Mutating a nanobody against a PknH-like extracellular domain

Target, a PknH-like extracellular domain-containing protein from Mycobacteriaceae: MGPVESQPLGGDVQPPHCTGAWGPGYRATYDGTGFTGMAIGVLAQGQAHRIAQSVLAFPDPAAAQRIYDKLIGDWNACQNTHAVFSFQGASTEIDIKTPRPIGDINTLMLVPTTSPVPGQQCERGMALRGNVIVDVRVCSPTVGSAGYSITRAIADKVR

Starting binder, a nanobody of 124 residues: QVQLQESGGGLVQPGGSLRLSCAASGRTAIIFIDGWFRQAPGKGREFVASIINVGGLTDYTDSVKGRFTISRDNAKNTMYLQMNNLKPEDTATYYCARNEDFLSGGKPGEYAHWGQGTQVTVSS

This is the structural model for those sequences.
Amino acid sequence: MGPVESQPLGGDVQPPHCTGAWGPGYRATYDGTGFTGMAIGVLAQGQAHRIAQSVLAFPDPAAAQRIYDKLIGDWNACQNTHAVFSFQGASTEIDIKTPRPIGDINTLMLVPTTSPVPGQQCERGMALRGNVIVDVRVCSPTVGSAGYSITRAIADKVR
Amino acid sequence: QVQLQESGGGLVQPGGSLRLSCAASGRTAIIFIDGWFRQAPGKGREFVASIINVGGLTDYTDSVKGRFTISRDNAKNTMYLQMNNLKPEDTATYYCARNEDFLSGGKPGEYAHWGQGTQVTVSS
């Protein structure tokens, strides 16, 4: 058996090619990509702050690079798009902003426009390290660059 | 596994200040939430404040907002709770705790690691 495996997150994003932009670890994003291990974690701090973090291992660095490039391309194709996430009869509407690379970490801001948390914003971070993709979303009304910072902290430990 | 140890409790007059510390040692997650909880005699344990070790996000229970400040010194692996304008209602045993996700062997949403507690008494 490979690394510890968490169940991929459920739900659907419309349009479907924007699924990887909303959050890490979705089945529609990573099924069929050839990953050999996946770990997904969620931390919650009160009602307003959420961290979703994931690490995906691939058979070799070339496989990880190909999937990483595809996912970043999907972010670019979805920029400035309004998307709808649906899960178990509930939905969230999301404004996808423009991707922004910061060094070797790619970031993307999202605004969940139907969130009950006033001023909620989310920052995605994605990084590639060898055969591993680090994939993060941090949501908070005061998110700042926490998505970048958490992505970097994880990526620095993965190598 | 991580071990947590509180210090800095004591007896203080209403309106006074104390600073609690929580020193962590042992193996630790990359990303975690450290929290302060308190328990008065005969009451349940209640959330006071929390901080995520990276990114600086904090949360407070309403009754302490504006009076208490949580912070971390990551180089010392130590969390602090600065408590100002203390009231008799703040009298409790204060515990630090750490919530780690499964990437580091934790369970989602659970504070699995706890200190032994430090007493804070606010008395006129």

The site combined a strand surface, including target A39 to Q45 and H49 to Q53, with a helical face from A146 to K157. Binder I30, I31 and V54 lay against the helix, while CDR3 residues D101, F102 and L103 covered the strands. Numbering is sequential along each chain, not an antibody scheme. All structures and outcomes here are a model's predictions, plausible but untested by experiment.

The starting design was the baseline for round 1, which combined D59N and L103T. Binder D59, in CDR2, rested against target Q45, and L103 against A39 and Q53. The predicted effect was strongly negative, and the pair was dropped. The variant could not be placed reliably on the target. Removing a charge or shrinking a nonpolar side chain could each have been responsible.

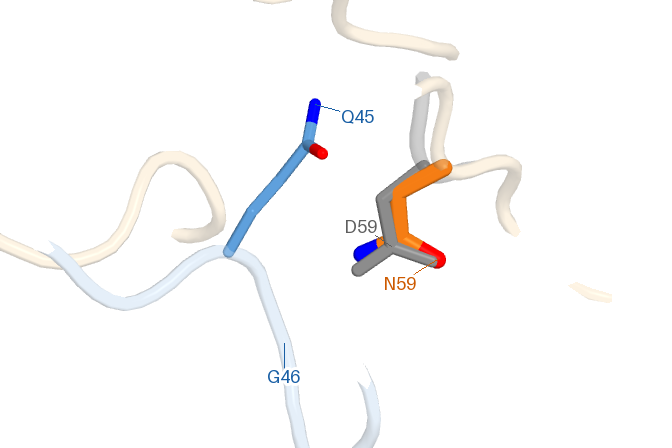
D59N near target Q45 and G46, with the old side chain in gray, the new one in orange and target residues in blue. Throughout, dashed lines are the polar contacts of just the one model drawn; a bond that most other predictions lack is treated as absent in the text.

Round 2 paired G55E with D59K. Binder G55, in CDR2, only grazed target A146, while D59 contacted Q45. These mutations were predicted to destabilize the complex greatly and were discarded. No dependable binding geometry emerged, leaving it unclear whether replacing a flexible glycine or reversing the charge at 59 mattered more.

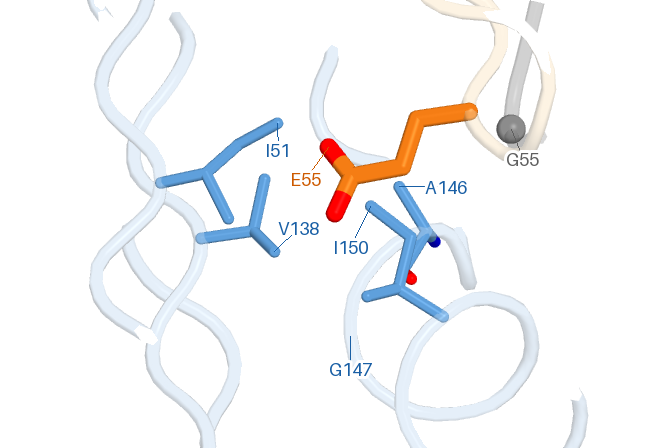
G55E, overlaid on the baseline pose, near target I51, V138, A146, G147 and I150.

In round 3, I33H came with L103P. Binder I33, in CDR1, touched target L43 and Q45, and L103 touched A39 and Q53. The predicted effect was strongly negative, so the baseline stood. The variant's placement was uncertain. A polar histidine may suit L43 poorly, and proline may have distorted CDR3.

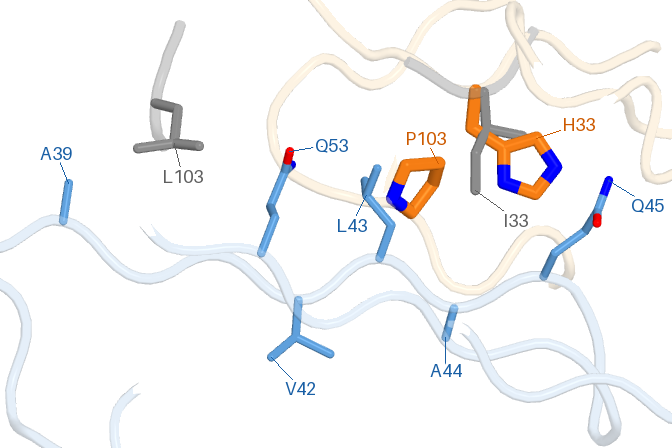
L103P and I33H, overlaid on the baseline pose, near target A39, V42, L43, A44, Q45 and Q53.

Round 4 tested G55A and D59N, replacing the binder glycine beside target A146 and the aspartate against Q45. The pair was predicted to destabilize the complex and was not kept. Again the model found no trustworthy pose. Every variant lacking D59 had fared poorly, suggesting a role for it, although each carried a second mutation.

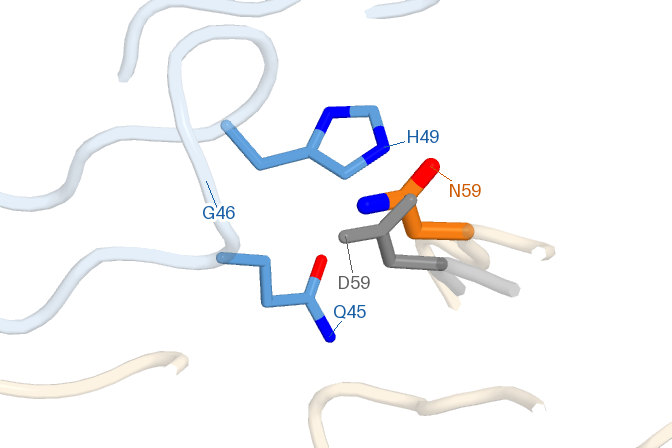
D59N near target Q45, G46 and H49.

Round 5 made the single mutation D101P. Binder D101 lay against target G41 and L43 and hydrogen-bonded to Q53. The predicted effect was strongly positive, and this variant became the baseline. Proline gave up the hydrogen bond but kept the contacts with G41 and L43. Binder N99 gained a hydrogen bond to the backbone of target A44, F102 formed a backbone-to-backbone bond with V42, and L57 reached V143. Proline probably held CDR3 in a shape suited to the strand, while sparing the cost of burying a charge beside leucine.

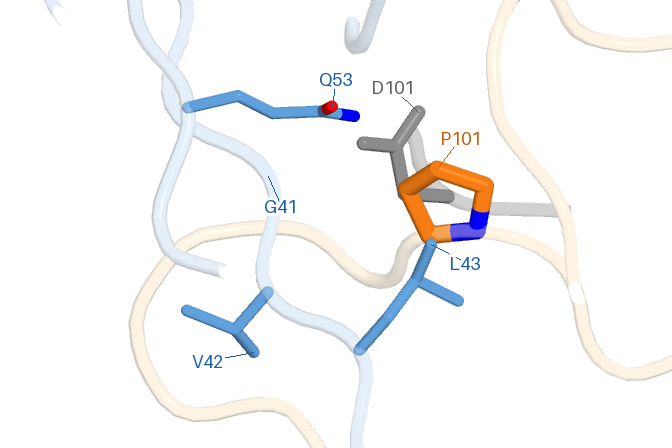
D101P near target G41, V42, L43 and Q53.

Round 6 introduced I52S in CDR2, where the isoleucine leaned on target I51. Predicted stability was essentially unchanged, and I52 was retained. Serine lost I51 and only brushed Q45, and binder L57 left S140 and V143. However, binder S50 and the L57 backbone gained hydrogen bonds to Q45, which may have offset the lost packing.

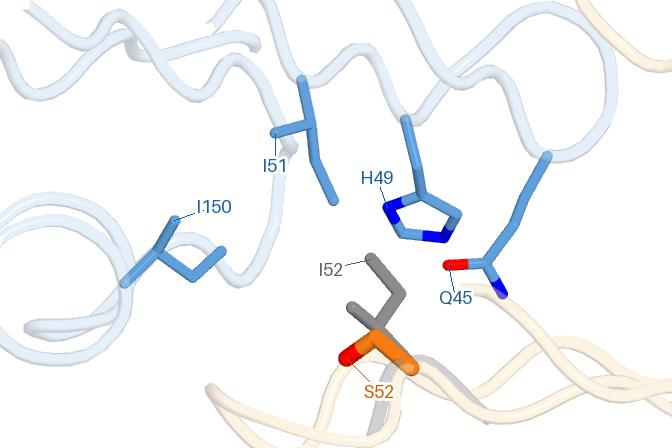
I52S near target Q45, H49, I51 and I150.

Round 7 turned to Y111E. In the baseline, this CDR3 tyrosine hydrogen-bonded to target Q45. The mutation was predicted to destabilize the complex and was set aside. Glutamate made no persistent target contact, although binder I33 gained one with Q45. The shorter side chain probably could not span the distance that tyrosine had bridged.

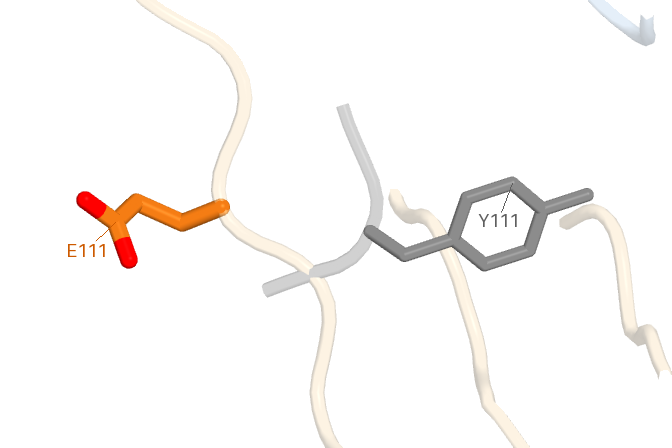
Y111E, with the baseline binder overlaid on the variant's pose and no target residue near enough to show.

Round 8 combined F32N and S50T. Binder F32, in CDR1, had only a glancing contact with target L43, while S50, in CDR2, sat against Q45. The predicted effect was strongly negative, and neither was adopted. Both new residues touched the same partners as before, so the contacts did not explain the result. F32 may have supported the binder's own loop structure.

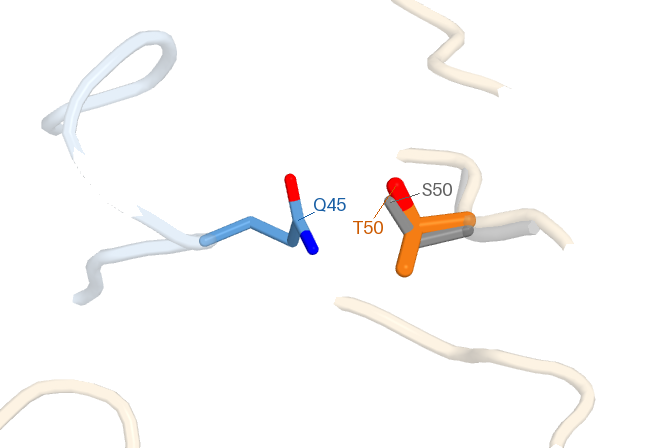
S50T beside target Q45.

In round 9, I31F accompanied P101L. Binder I31 now bridged the strands and helix, touching target L43, Q53, I150 and I154, while P101 covered G41 and L43. The model predicted severe destabilization of the complex, and the baseline was kept. The variant had no reliable pose. Phenylalanine may have overfilled the space at 31, or leucine may have released the restraint that proline placed on CDR3.

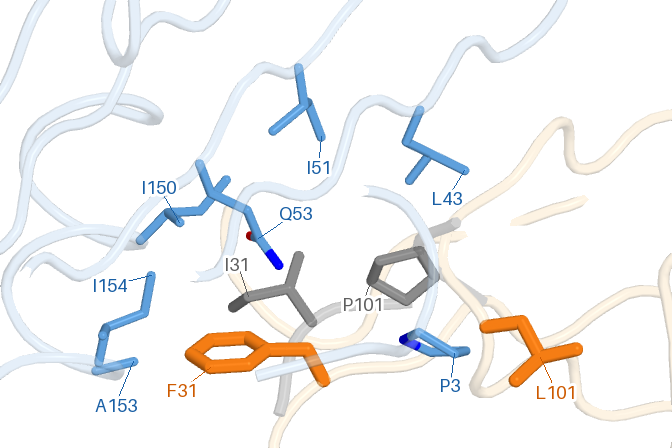
I31F and P101L near target P3, L43, I51, Q53, I150, A153 and I154.

Round 10 brought together N99K and L103F. Binder N99 hydrogen-bonded to the backbone of target A44, and L103 by now only skimmed S6 and I40. The pair was predicted to stabilize the complex, and both entered the baseline. K99 preserved the bond to A44 and added contact with L43, presumably through its long hydrocarbon stem. F103 spread over target M1, A39, I40 and G41, where the small alanine and glycine plausibly left room for a flat ring. Binder S50 also gained hydrogen bonds to Q45, though a few contacts elsewhere were lost. Neither mutation could be credited separately.

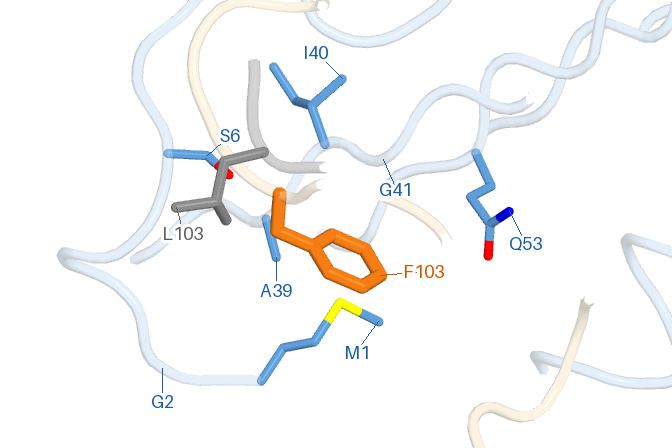
L103F near target M1, G2, S6, A39, I40, G41 and Q53.

Round 11 examined P101F alone, replacing a binder proline that now touched target G41, L43 and Q53. The predicted effect was strongly negative, so proline stayed. Phenylalanine reached the same residues, but binder P108 lost its contact with V42, G109 lost its backbone bond to V42, and I31 left Q53. Nonpolar character was apparently insufficient at 101. As the leucine variant had also suggested, proline's compactness or rigidity seemed to matter.

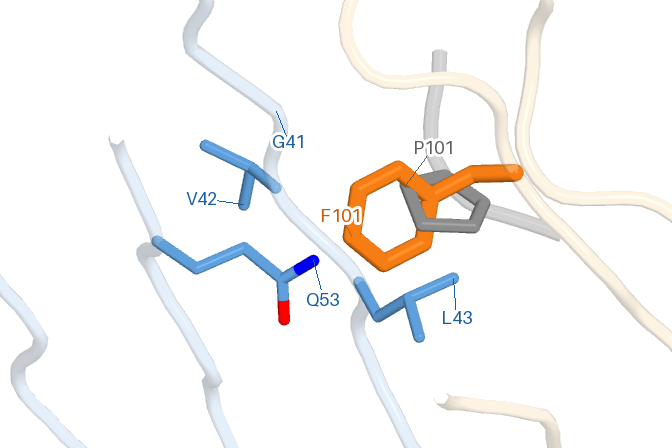
P101F near target G41, V42, L43 and Q53.

Round 12 paired I52V with F102R. Binder I52 contacted target Q45 and I51, whereas F102 lay only loosely along I40, G41 and V42. The predicted effect was positive, and both were carried forward. V52 settled against H49 and I51, and R102 made a backbone-to-backbone hydrogen bond with V42. Binder I31 regained L43 and framework F47 regained Q45, while S50 lost its hydrogen bonds to Q45. Valine may have allowed closer seating, and arginine may have suited a position where the side chain did little packing, but their contributions were not separated.

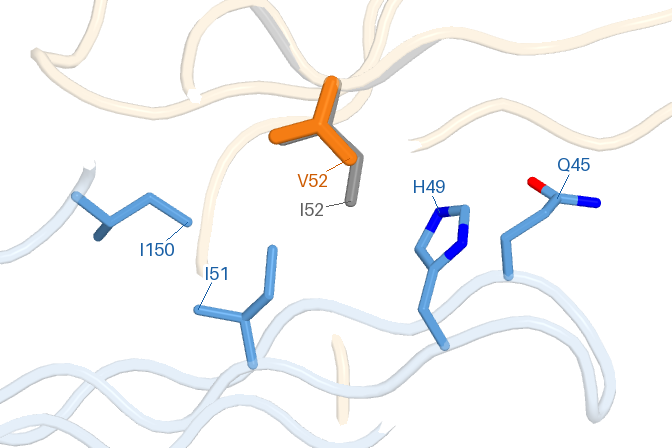
I52V near target Q45, H49, I51 and I150.

Round 13 tested V52L with F103Y. Binder V52 rested on target H49 and I51, and F103 on A39, I40 and G41. Together they were predicted to destabilize the complex, and the baseline was unchanged. L52 kept I51 but lost H49, and binder I31 slipped off L43. Y103 added contacts with M1 and V4 and a backbone hydrogen bond to S6. These gains at the target's probably mobile N-terminus may have been worth less than the central packing lost.

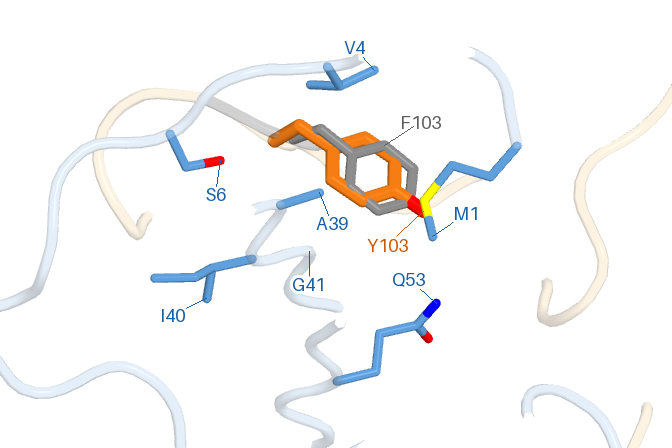
F103Y near target M1, V4, S6, A39, I40, G41 and Q53.

Round 14 made V52W alone, again replacing the binder valine against target H49 and I51. The predicted effect was negative, and valine was retained. Tryptophan kept both partners and reached L43, but binder I31 lost L43 and Q53, and L57 exchanged H49 for S140. The large ring probably gained its contacts by displacing its neighbors.

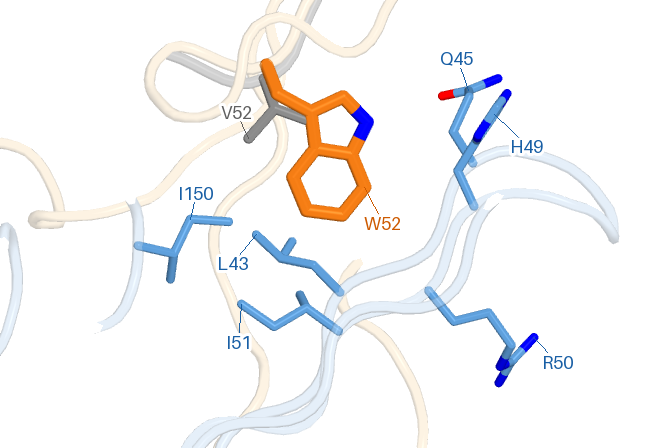
V52W near target L43, Q45, H49, R50, I51 and I150.

Round 15 combined V52W with K99L. Binder V52 touched target H49 and I51, while K99 lay along L43 and bonded to the A44 backbone. The pair was predicted to destabilize the complex markedly and was discarded. W52 now extended to V138 and I150, and I31 again lost L43. L99 still touched L43 but could not donate a side-chain hydrogen bond to A44. Since the predicted penalty exceeded that of V52W alone, losing this bond probably added to it.

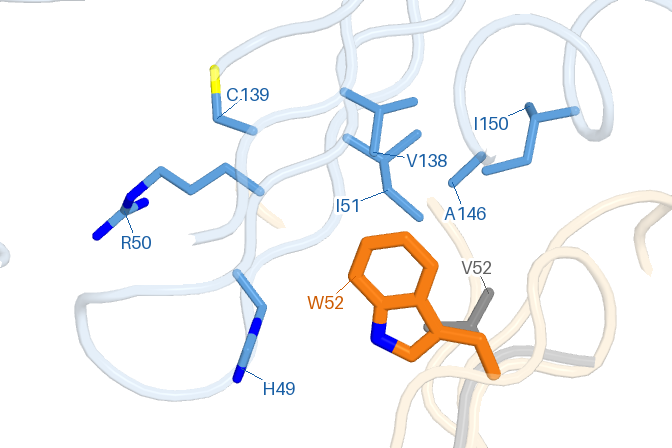
V52W near target H49, R50, I51, V138, C139, A146 and I150.

The best design was the baseline from round 12, carrying I52V, N99K, D101P, F102R and L103F. It had a confidently modeled interface and was predicted to form a much more stable complex than the starting design.

Final binder: QVQLQESGGGLVQPGGSLRLSCAASGRTAIIFIDGWFRQAPGKGREFVASIVNVGGLTDYTDSVKGRFTISRDNAKNTMYLQMNNLKPEDTATYYCARKEPRFSGGKPGEYAHWGQGTQVTVSS

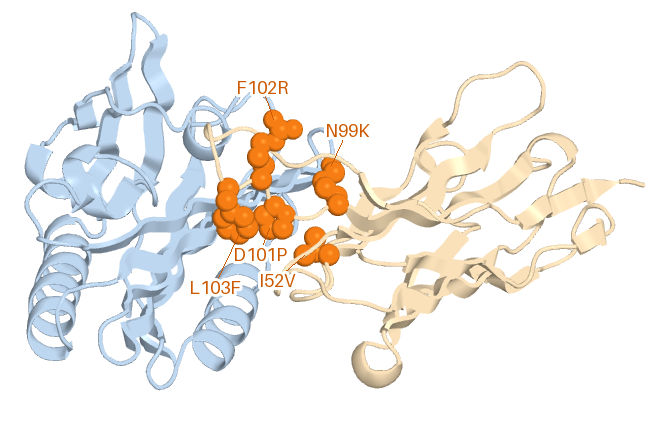
The final complex, with the target in pale blue, the binder in pale orange and the side chains that differ from the start as orange spheres.

For this target, the predictions favor a CDR3 that follows the strand from A39 to Q45, with the backbones of binder residues 102 and 109 bonded to target V42. The clearest preferences are proline at binder position 101, over G41 and L43, and tyrosine at 111, reaching Q45. With less certainty, they favor a hydrogen-bond donor such as lysine at 99 for the A44 backbone, phenylalanine at 103 over A39 to G41, and arginine at 102.

The remaining interface rests largely on aliphatic side chains. Binder I30, I31 and V54 cover the helix around target I150, A153 and I154, I33 meets L43, and L57 meets H49, though none was tested alone. Position 52 suits a modest side chain such as valine against H49 and I51. The predictions argue against tryptophan at 52, aspartate or a bulky residue at 101, and glutamate at 111. They also suggest caution in replacing F32, S50, G55 or D59, which were changed only in pairs, and in adding bulk that pulls binder I31 away from the target's strands.